Side-chain swaps in a nanobody directed at a protein adenylyltransferase

The surface that the nanobody covered on its target, a protein adenylyltransferase, centred on a helical face bearing both hydrophobic and acidic side chains, next to a strand whose backbone was open to hydrogen bonding. All structures and all shifts in binding described here were computed, and none was checked by experiment.

Target sequence: MKSLEEIKNILNAHKEELRRRYKVKELGIFGSYVRSKQKEGSDIDILAEFENEMELGGFEYIGLMTDLEDYLRETLNIKPHLASKKHAMASDKWELIKNEVVYVFVETKNANKIEI

Starting nanobody: QVQLVESGGALVQPGGSLRLSCAASGFSVIVARMRWYRQAPGKEREWVAAIYGKFGRTTYEDSVKGRFTISRDDARNTVYLQMNSLKPEDTAVYYCAAEIAYFDFDFKYRQTPQHWGQGTQVTVSS

Co-folded model of the target and the binder:
């Protein structure tokens, strides 16, 4: 069973492909993996934001979610429960998600500094 | 109302070609995992090919790779299966199927159970 830190490392190793091919602007992890309450076979809750999200048609948006779900399941070997950041921000649950979400990607300047 | 209508099944000689069509209504093919299955007499239904996502990714069962091509026409809301180099073992009823994506009440990406067409018969025989 993977830890939160292992999952972040895997996703960062695939950052360029996620951004370039899957149009991902940002990924966040929330739910049981953040709270360290995941069990064997737990799905991972992932908040997804795409580049130029406000310009996407609804069908395109859903198609990107399909592409991303498939890639993440294959990459992590964990079933993802993707959530739309765009829709979550409009919901009653946003304050809870916003306060617990752990964003995944390390900025380029941070990556050039060896972080200990 | 979700509907999938296959067409193009025929009797063809070995080495021949056919193109199957699956016309979808009640949803956009862009928001679904579109699949072809086939069922030969006395056998279980088996997956053949899939097309999905914004970019139209394709996957194939090993025995049809290089011979079959799945494609999608988003404007006509139709999926195709181009079948080349047909063999007698490709004889089957071919089914179009769809898992349709949606966002649930908690804004999570989900799929419906698979919807099925009624099938089209392909027979490869001398």
């Amino acid at each position: 069973m993977k830890s939160l830190e292992e999952i972040k490392n895997i996703l960062n190793a695939h950052k360029e492909e996620l951004r370039r091919r899957y149009k991902v602007k940002e990924l966040g992890i929330f739910g049981s993996y953040v709270r360290s309450k995941q069990k064997e076979g737990s799905d991972i809750d992932i908040l997804a934001e795409f580049e130029n999200e406000m310009e996407l048609g609804g069908f395109e948006y859903i198609g990107l979610m399909t592409d991303l779900e498939d890639y993440l399941r294959e990459t992590l070997n964990i079933k993802p429960h993707l959530a739309s950041k765009k829709h979550a921000m409009a919901s009653d649950k946003w304050e809870l998600i916003k306060n617990e979400v752990v964003y995944v990607f390390v900025e380029t300047k941070n990556a050039n500094k060896i972080e200990i | 109302q979700v509907q999938l209508v296959e067409s193009g099944g025929a009797l063809v000689q070995p080495g021949g070609s056919l193109r199957l069509s699956c016309a979808a209504s009640g949803f956009s093919v862009i928001v679904a995992r579109m699949r072809w299955y086939r069922q030969a007499p006395g056998k279980e239904r088996e997956w053949v090919a899939a097309i999905y996502g914004k970019f139209g990714r394709t996957t194939y069962e090993d025995s049809v790779k290089g011979r079959f091509t799945i494609s999608r026409d988003d404007a006509r809301n139709t999926v195709y299966l181009q079948m080349n180099s047909l063999k007698p073992e490709d004889t089957a009823v071919y089914y179009c199927a769809a898992e349709i994506a949606y966002f649930d009440f908690d804004f999570k990406y989900r799929q419906t159970p698979q919807h099925w067409g009624q099938g089209t018969q392909v027979t490869v025989s001398s």

All three binding loops met the helical face. CDR1 lay against target Phe59 and Ile62 and reached Glu69 and Asp70, CDR2 ran alongside it, and CDR3 spanned the helix and the strand around target Leu82. This design served as the current lead until a mutant surpassed it.

The predicted binding verdict on F103N in the binder was a large deterioration. Phe103, in CDR3, had nestled among target Tyr61, Ile62, Met65 and Ser84, and the mutant could not be placed reliably on the target. A small polar amide probably made a poor substitute for a ring in this mostly hydrophobic patch.

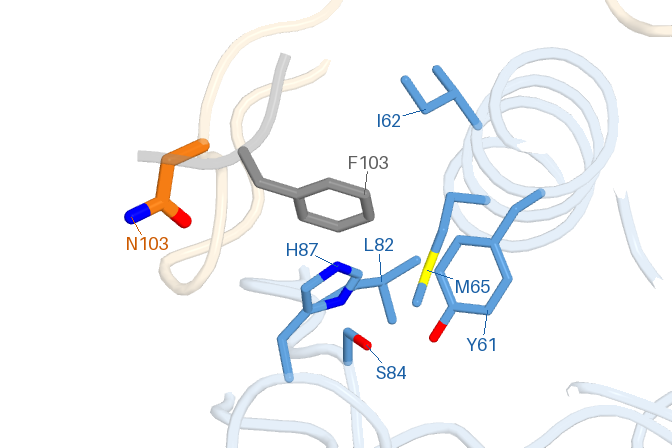
F103N overlaid on the earlier design's pose near target Tyr61, Ile62 and Met65, with the old side chain gray, the new one orange and target residues blue. Here and below, any dashes link polar atoms that lie close in one sampled model; the text follows the consensus of the predictions, so the two can differ.

With Q111Y, the modelled association of binder and target seemed to deteriorate sharply. Gln111 of CDR3 had hydrogen-bonded to target Glu69, and no dependable complex emerged for the mutant. The bulkier, stiffer tyrosine may have been unable to present its hydroxyl where the amide had been.

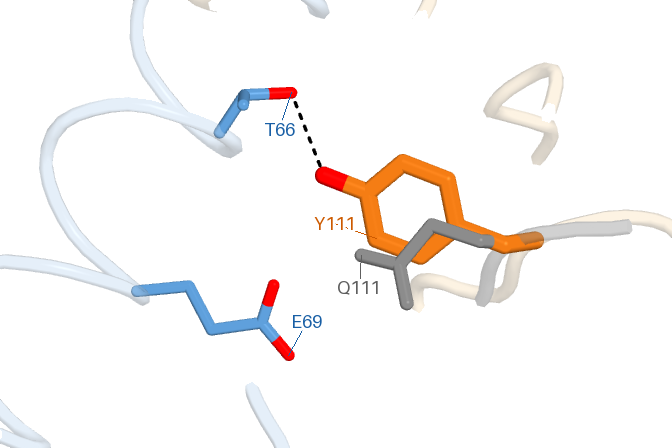
Q111Y beside target Thr66 and Glu69.

Y52K and F103S together were predicted to render the binder far less potent than the current lead. Tyr52 of CDR2 had rested on target Thr66 and Asp70, hydrogen-bonding to the latter, and the mutant's binding mode was uncertain. Loss of the hydrophobic binder residue Phe103 could have sufficed, given F103N, although the swaps were not separated.

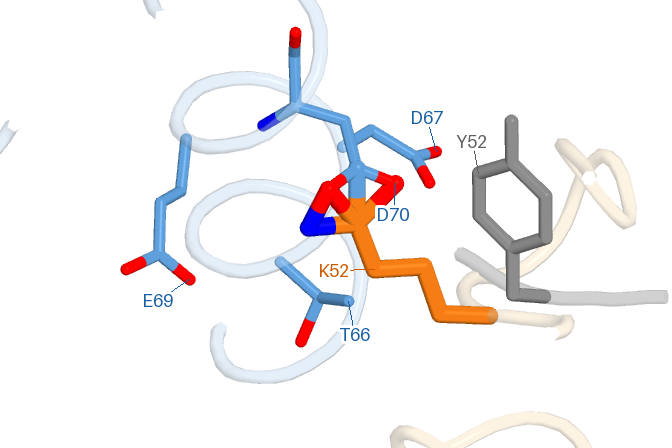
Y52K with target Thr66, Asp67, Glu69 and Asp70.

Against the target, the mutant carrying K54F and Y109I was computed to perform worse than the current lead. Lys54 of CDR2 had formed a salt bridge with target Glu60, while Tyr109 of CDR3 had covered target Met65 and hydrogen-bonded to Thr66. Neither replacement could supply those polar bonds, but without a trustworthy structure the cost could not be assigned to either.

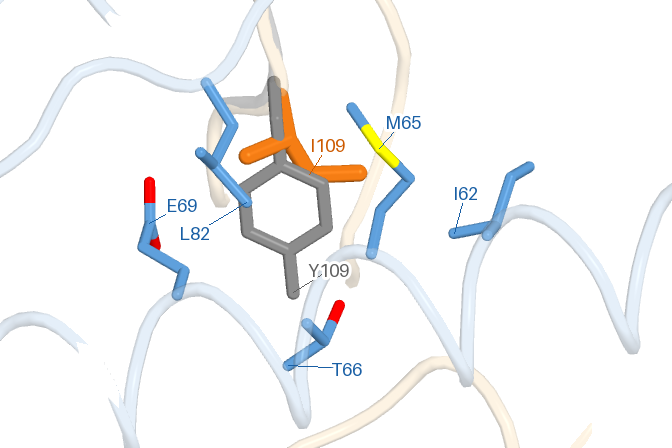
Y109I among target Met65, Thr66, Glu69 and Leu82.

For R33S, the computed verdict was much weaker binding. Arg33 of CDR1 had leaned on target Thr66 and formed salt bridges with Glu69 and Asp70. The mutant's position was unresolved, but serine had neither the reach nor the charge to serve this acidic pair, which likely explained the loss.

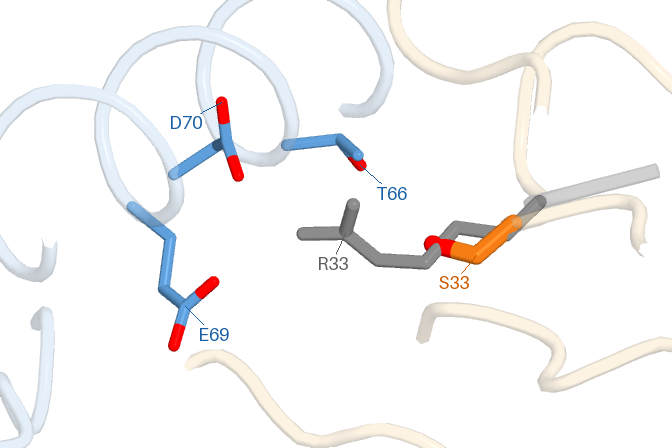
R33S facing target Thr66, Glu69 and Asp70.

With Y52V, the predicted association seemed to hold, and the current lead was retained. Valine still touched target Asp70 but gave up the hydrogen bond to it and the contact with Thr66. Meanwhile binder Arg33 settled against Asp70, and binder Phe55 gained contact with target Tyr22 and a backbone hydrogen bond to Asp67. The tyrosine thus appeared dispensable, perhaps because its neighbours compensated.

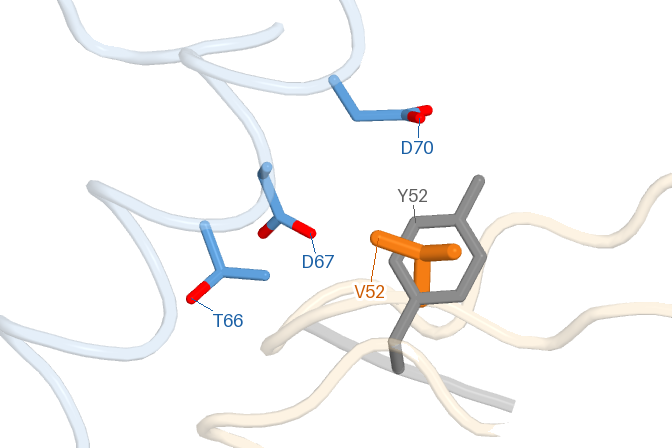
Y52V near target Thr66, Asp67 and Asp70.

G53R combined with K108N was expected to leave the binder much less potent than the current lead. Gly53 of CDR2 had only grazed target Gly63, Thr66 and Asp67, and Lys108 of CDR3 had paired with the charge of target Asp45. No credible arrangement was obtained. Crowding of the helix by arginine, loss of the salt bridge, or both could have been responsible.

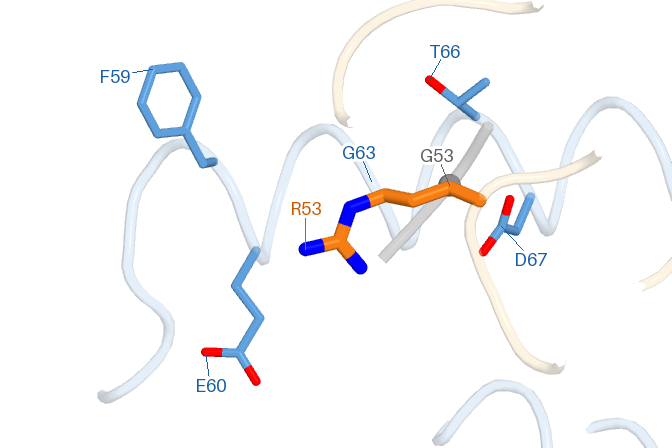
G53R alongside target Gly63, Thr66 and Asp67.

Against the target, the K108Y mutant performed better in the predictions and became the current lead. Tyrosine exchanged the salt bridge to target Asp45 for a hydrogen bond and laid its ring against target Phe30, His81 and Ala83. The added burial plausibly outweighed losses elsewhere, including the salt bridge from binder Asp106 to target Lys93.

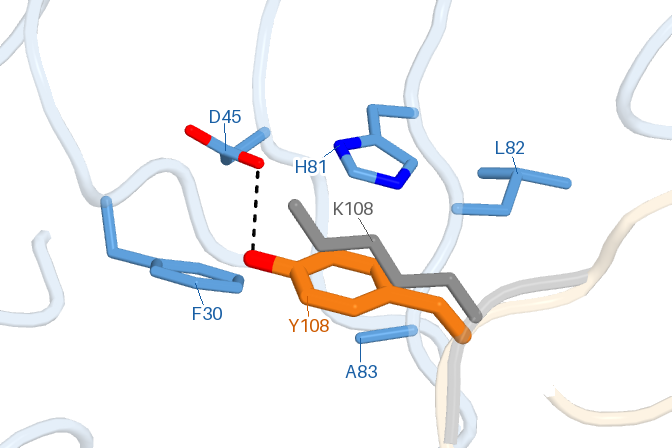
K108Y with target Phe30, Asp45, His81 and Ala83.

The verdict on Y108D was a steep fall in predicted binding, so binder Tyr108 stayed. The mutant had no well-defined placement. Aspartate removed the ring from target Phe30, His81 and Ala83, and presumably brought a repelling charge close to Asp45.

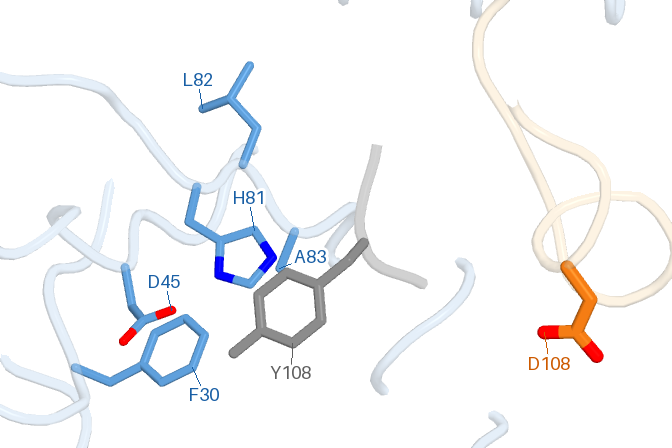
Y108D overlaid on the earlier design's pose, near target Phe30, Asp45, His81 and Ala83.

With F107G and Y109L, both in CDR3, the modelled association seemed to improve greatly, and this mutant became the current lead. Glycine gave up the phenylalanine's contacts with target residues including His87, Ala88 and Ser91, while leucine stayed on target Met65 but lost the hydrogen bond to Thr66. The main-chain bonds from these positions to target Ser84 and Leu82 survived. Binder Phe103 also regained a contact with Met65 that had lapsed with K108Y, and binder Asp106 recovered its salt bridge. Smaller side chains may have let the loop seat more comfortably, but the contacts did not explain so large a gain, and neither swap could be credited alone.

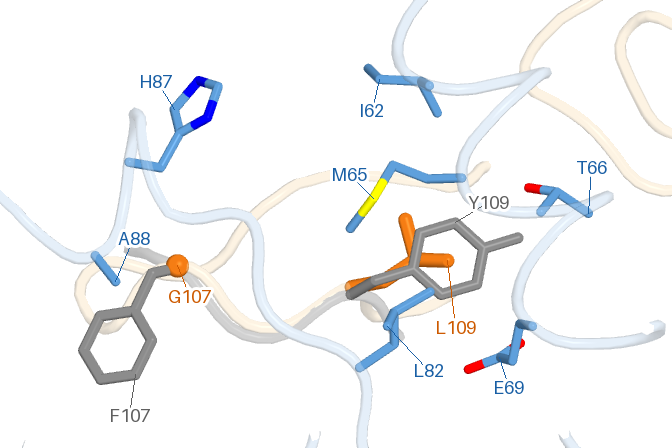
F107G and Y109L with target Met65, Thr66, Leu82, His87 and Ala88.

Y52K with Y108L was predicted to make the binder less potent than the current lead. Binder Lys52 formed a salt bridge with target Asp70, whereas binder Leu108 kept target His81 and Ala83 but lost Phe30 and the bond to Asp45. The losses at position 108 seemed the likelier cause, though neither swap was tested singly.

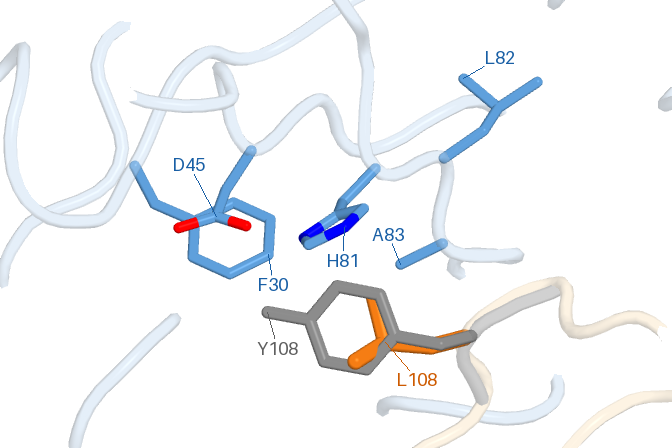
Y108L beside target Phe30, Asp45, His81 and Ala83.

Against the target, the L109Q mutant was computed to fare worse than the current lead. Glutamine preserved the contact with target Met65 and the main-chain bond to Leu82, and added a hydrogen bond to Thr66, while binder Arg57 gained a salt bridge to target Glu74. These additions did not account for the decline, which may have reflected the cost of stripping water from an amide beside methionine.

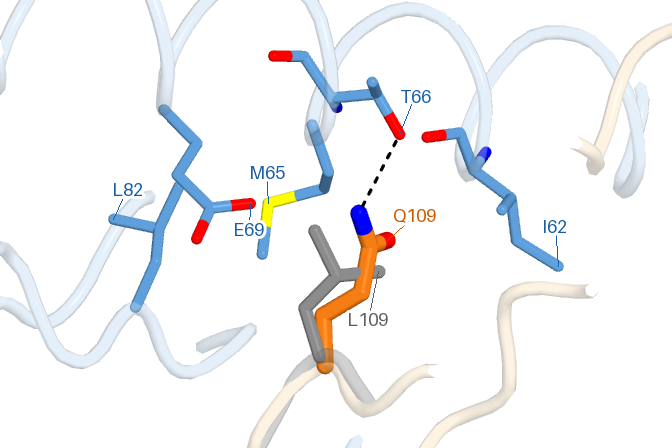
L109Q among target Met65, Thr66, Glu69 and Leu82.

For V31A with Q52 replacing the tyrosine (Y52Q), the predicted verdict was improved binding, and both swaps entered the current lead. In CDR1, Ala31 maintained valine's contacts with target Phe59 and Ile62. Binder Gln52 lay against target Thr66 instead of bonding to Asp70, and binder Arg57 lost a salt bridge to that aspartate. The contacts offered no clear reason for the gain, which belonged to the pair.

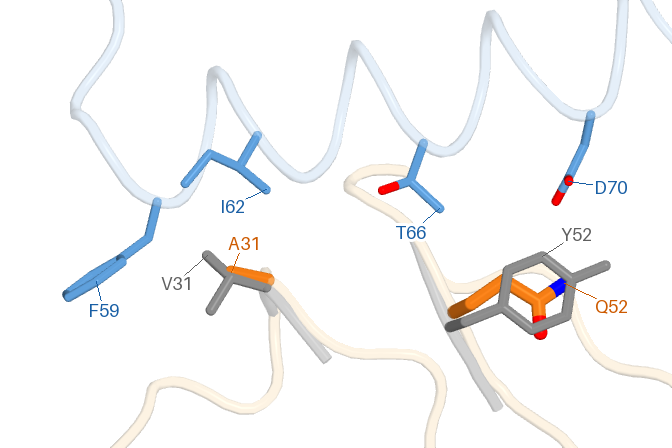
V31A and Y52Q with target Phe59, Ile62, Thr66 and Asp70.

With F103L, the computed association seemed to hold, and the current lead kept its phenylalanine. Leucine reached target Tyr61, Met65 and His87 but not Ile62 or Ser84, and binder Asp106 came to rest against target Ser91. Set beside the asparagine and serine mutants, this suggested that the position needed hydrophobic bulk more than aromaticity.

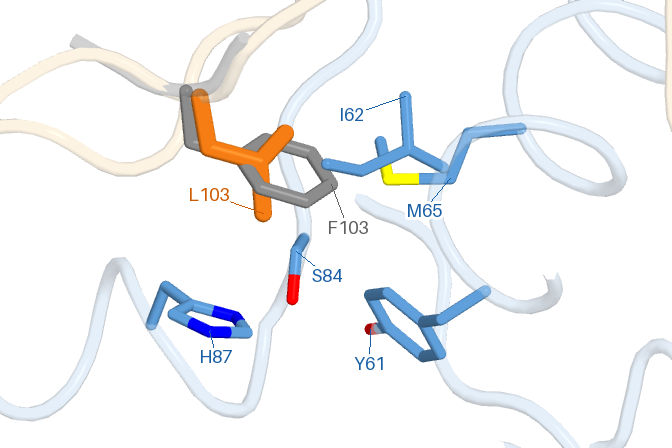
F103L among target Tyr61, Ile62, Met65, Ser84 and His87.

I30L and F55Q were expected to leave the binder about as potent as the current lead, and were not carried forward. Leu30 of CDR1 touched target Glu60 as well as Phe59. Gln55 of CDR2 traded the ring's contacts with target Arg21, Tyr22 and Leu64 for hydrogen bonds to Arg21, and binder Gln52 gained one to target Asp70. Polar bonds may have roughly balanced the lost nonpolar contact.

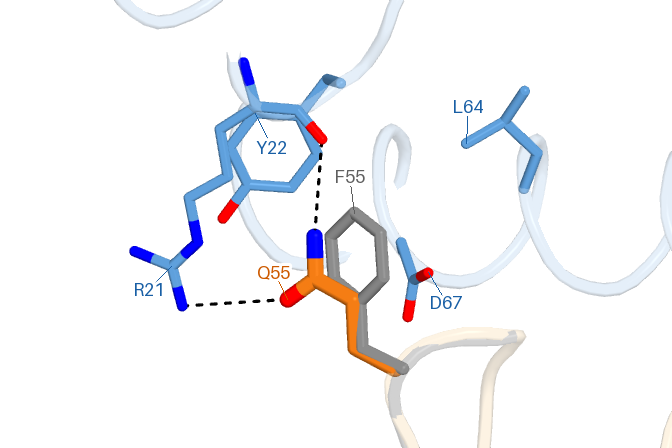
F55Q near target Arg21, Tyr22, Leu64 and Asp67.

The best design overall carried V31A, Y52Q, F107G, K108Y and Y109L. It had a well-defined modelled interface and was predicted to bind far better than the starting nanobody.

Its sequence: QVQLVESGGALVQPGGSLRLSCAASGFSVIAARMRWYRQAPGKEREWVAAIQGKFGRTTYEDSVKGRFTISRDDARNTVYLQMNSLKPEDTAVYYCAAEIAYFDFDGYLRQTPQHWGQGTQVTVSS

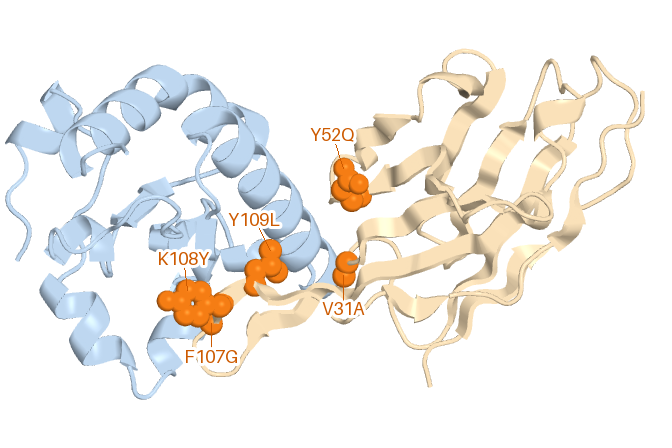
The whole final complex, with the target pale blue, the binder pale orange and the side chains that differ from the start as orange spheres.

Taken together, the predictions favored a binder with arginine at 33 facing target Glu69 and Asp70, a sizeable hydrophobic residue at 103 against target Tyr61 and Met65, and tyrosine at 108 to cover target Phe30, His81 and Ala83 while bonding to Asp45. They preferred leucine to glutamine at binder position 109, where it accompanied glycine at 107 and the loop's backbone bonded to target Leu82 and Ser84. Binder positions 30, 31, 52 and 55 were more permissive, with Ala31 and Gln52 favored as a pair. The predictions disfavored small polar residues at binder positions 33 and 103, an acid at 108 and tyrosine at 111. Less certainly, since each was tried only alongside another swap, they also argued against replacing binder Gly53 with arginine or Lys54 with phenylalanine.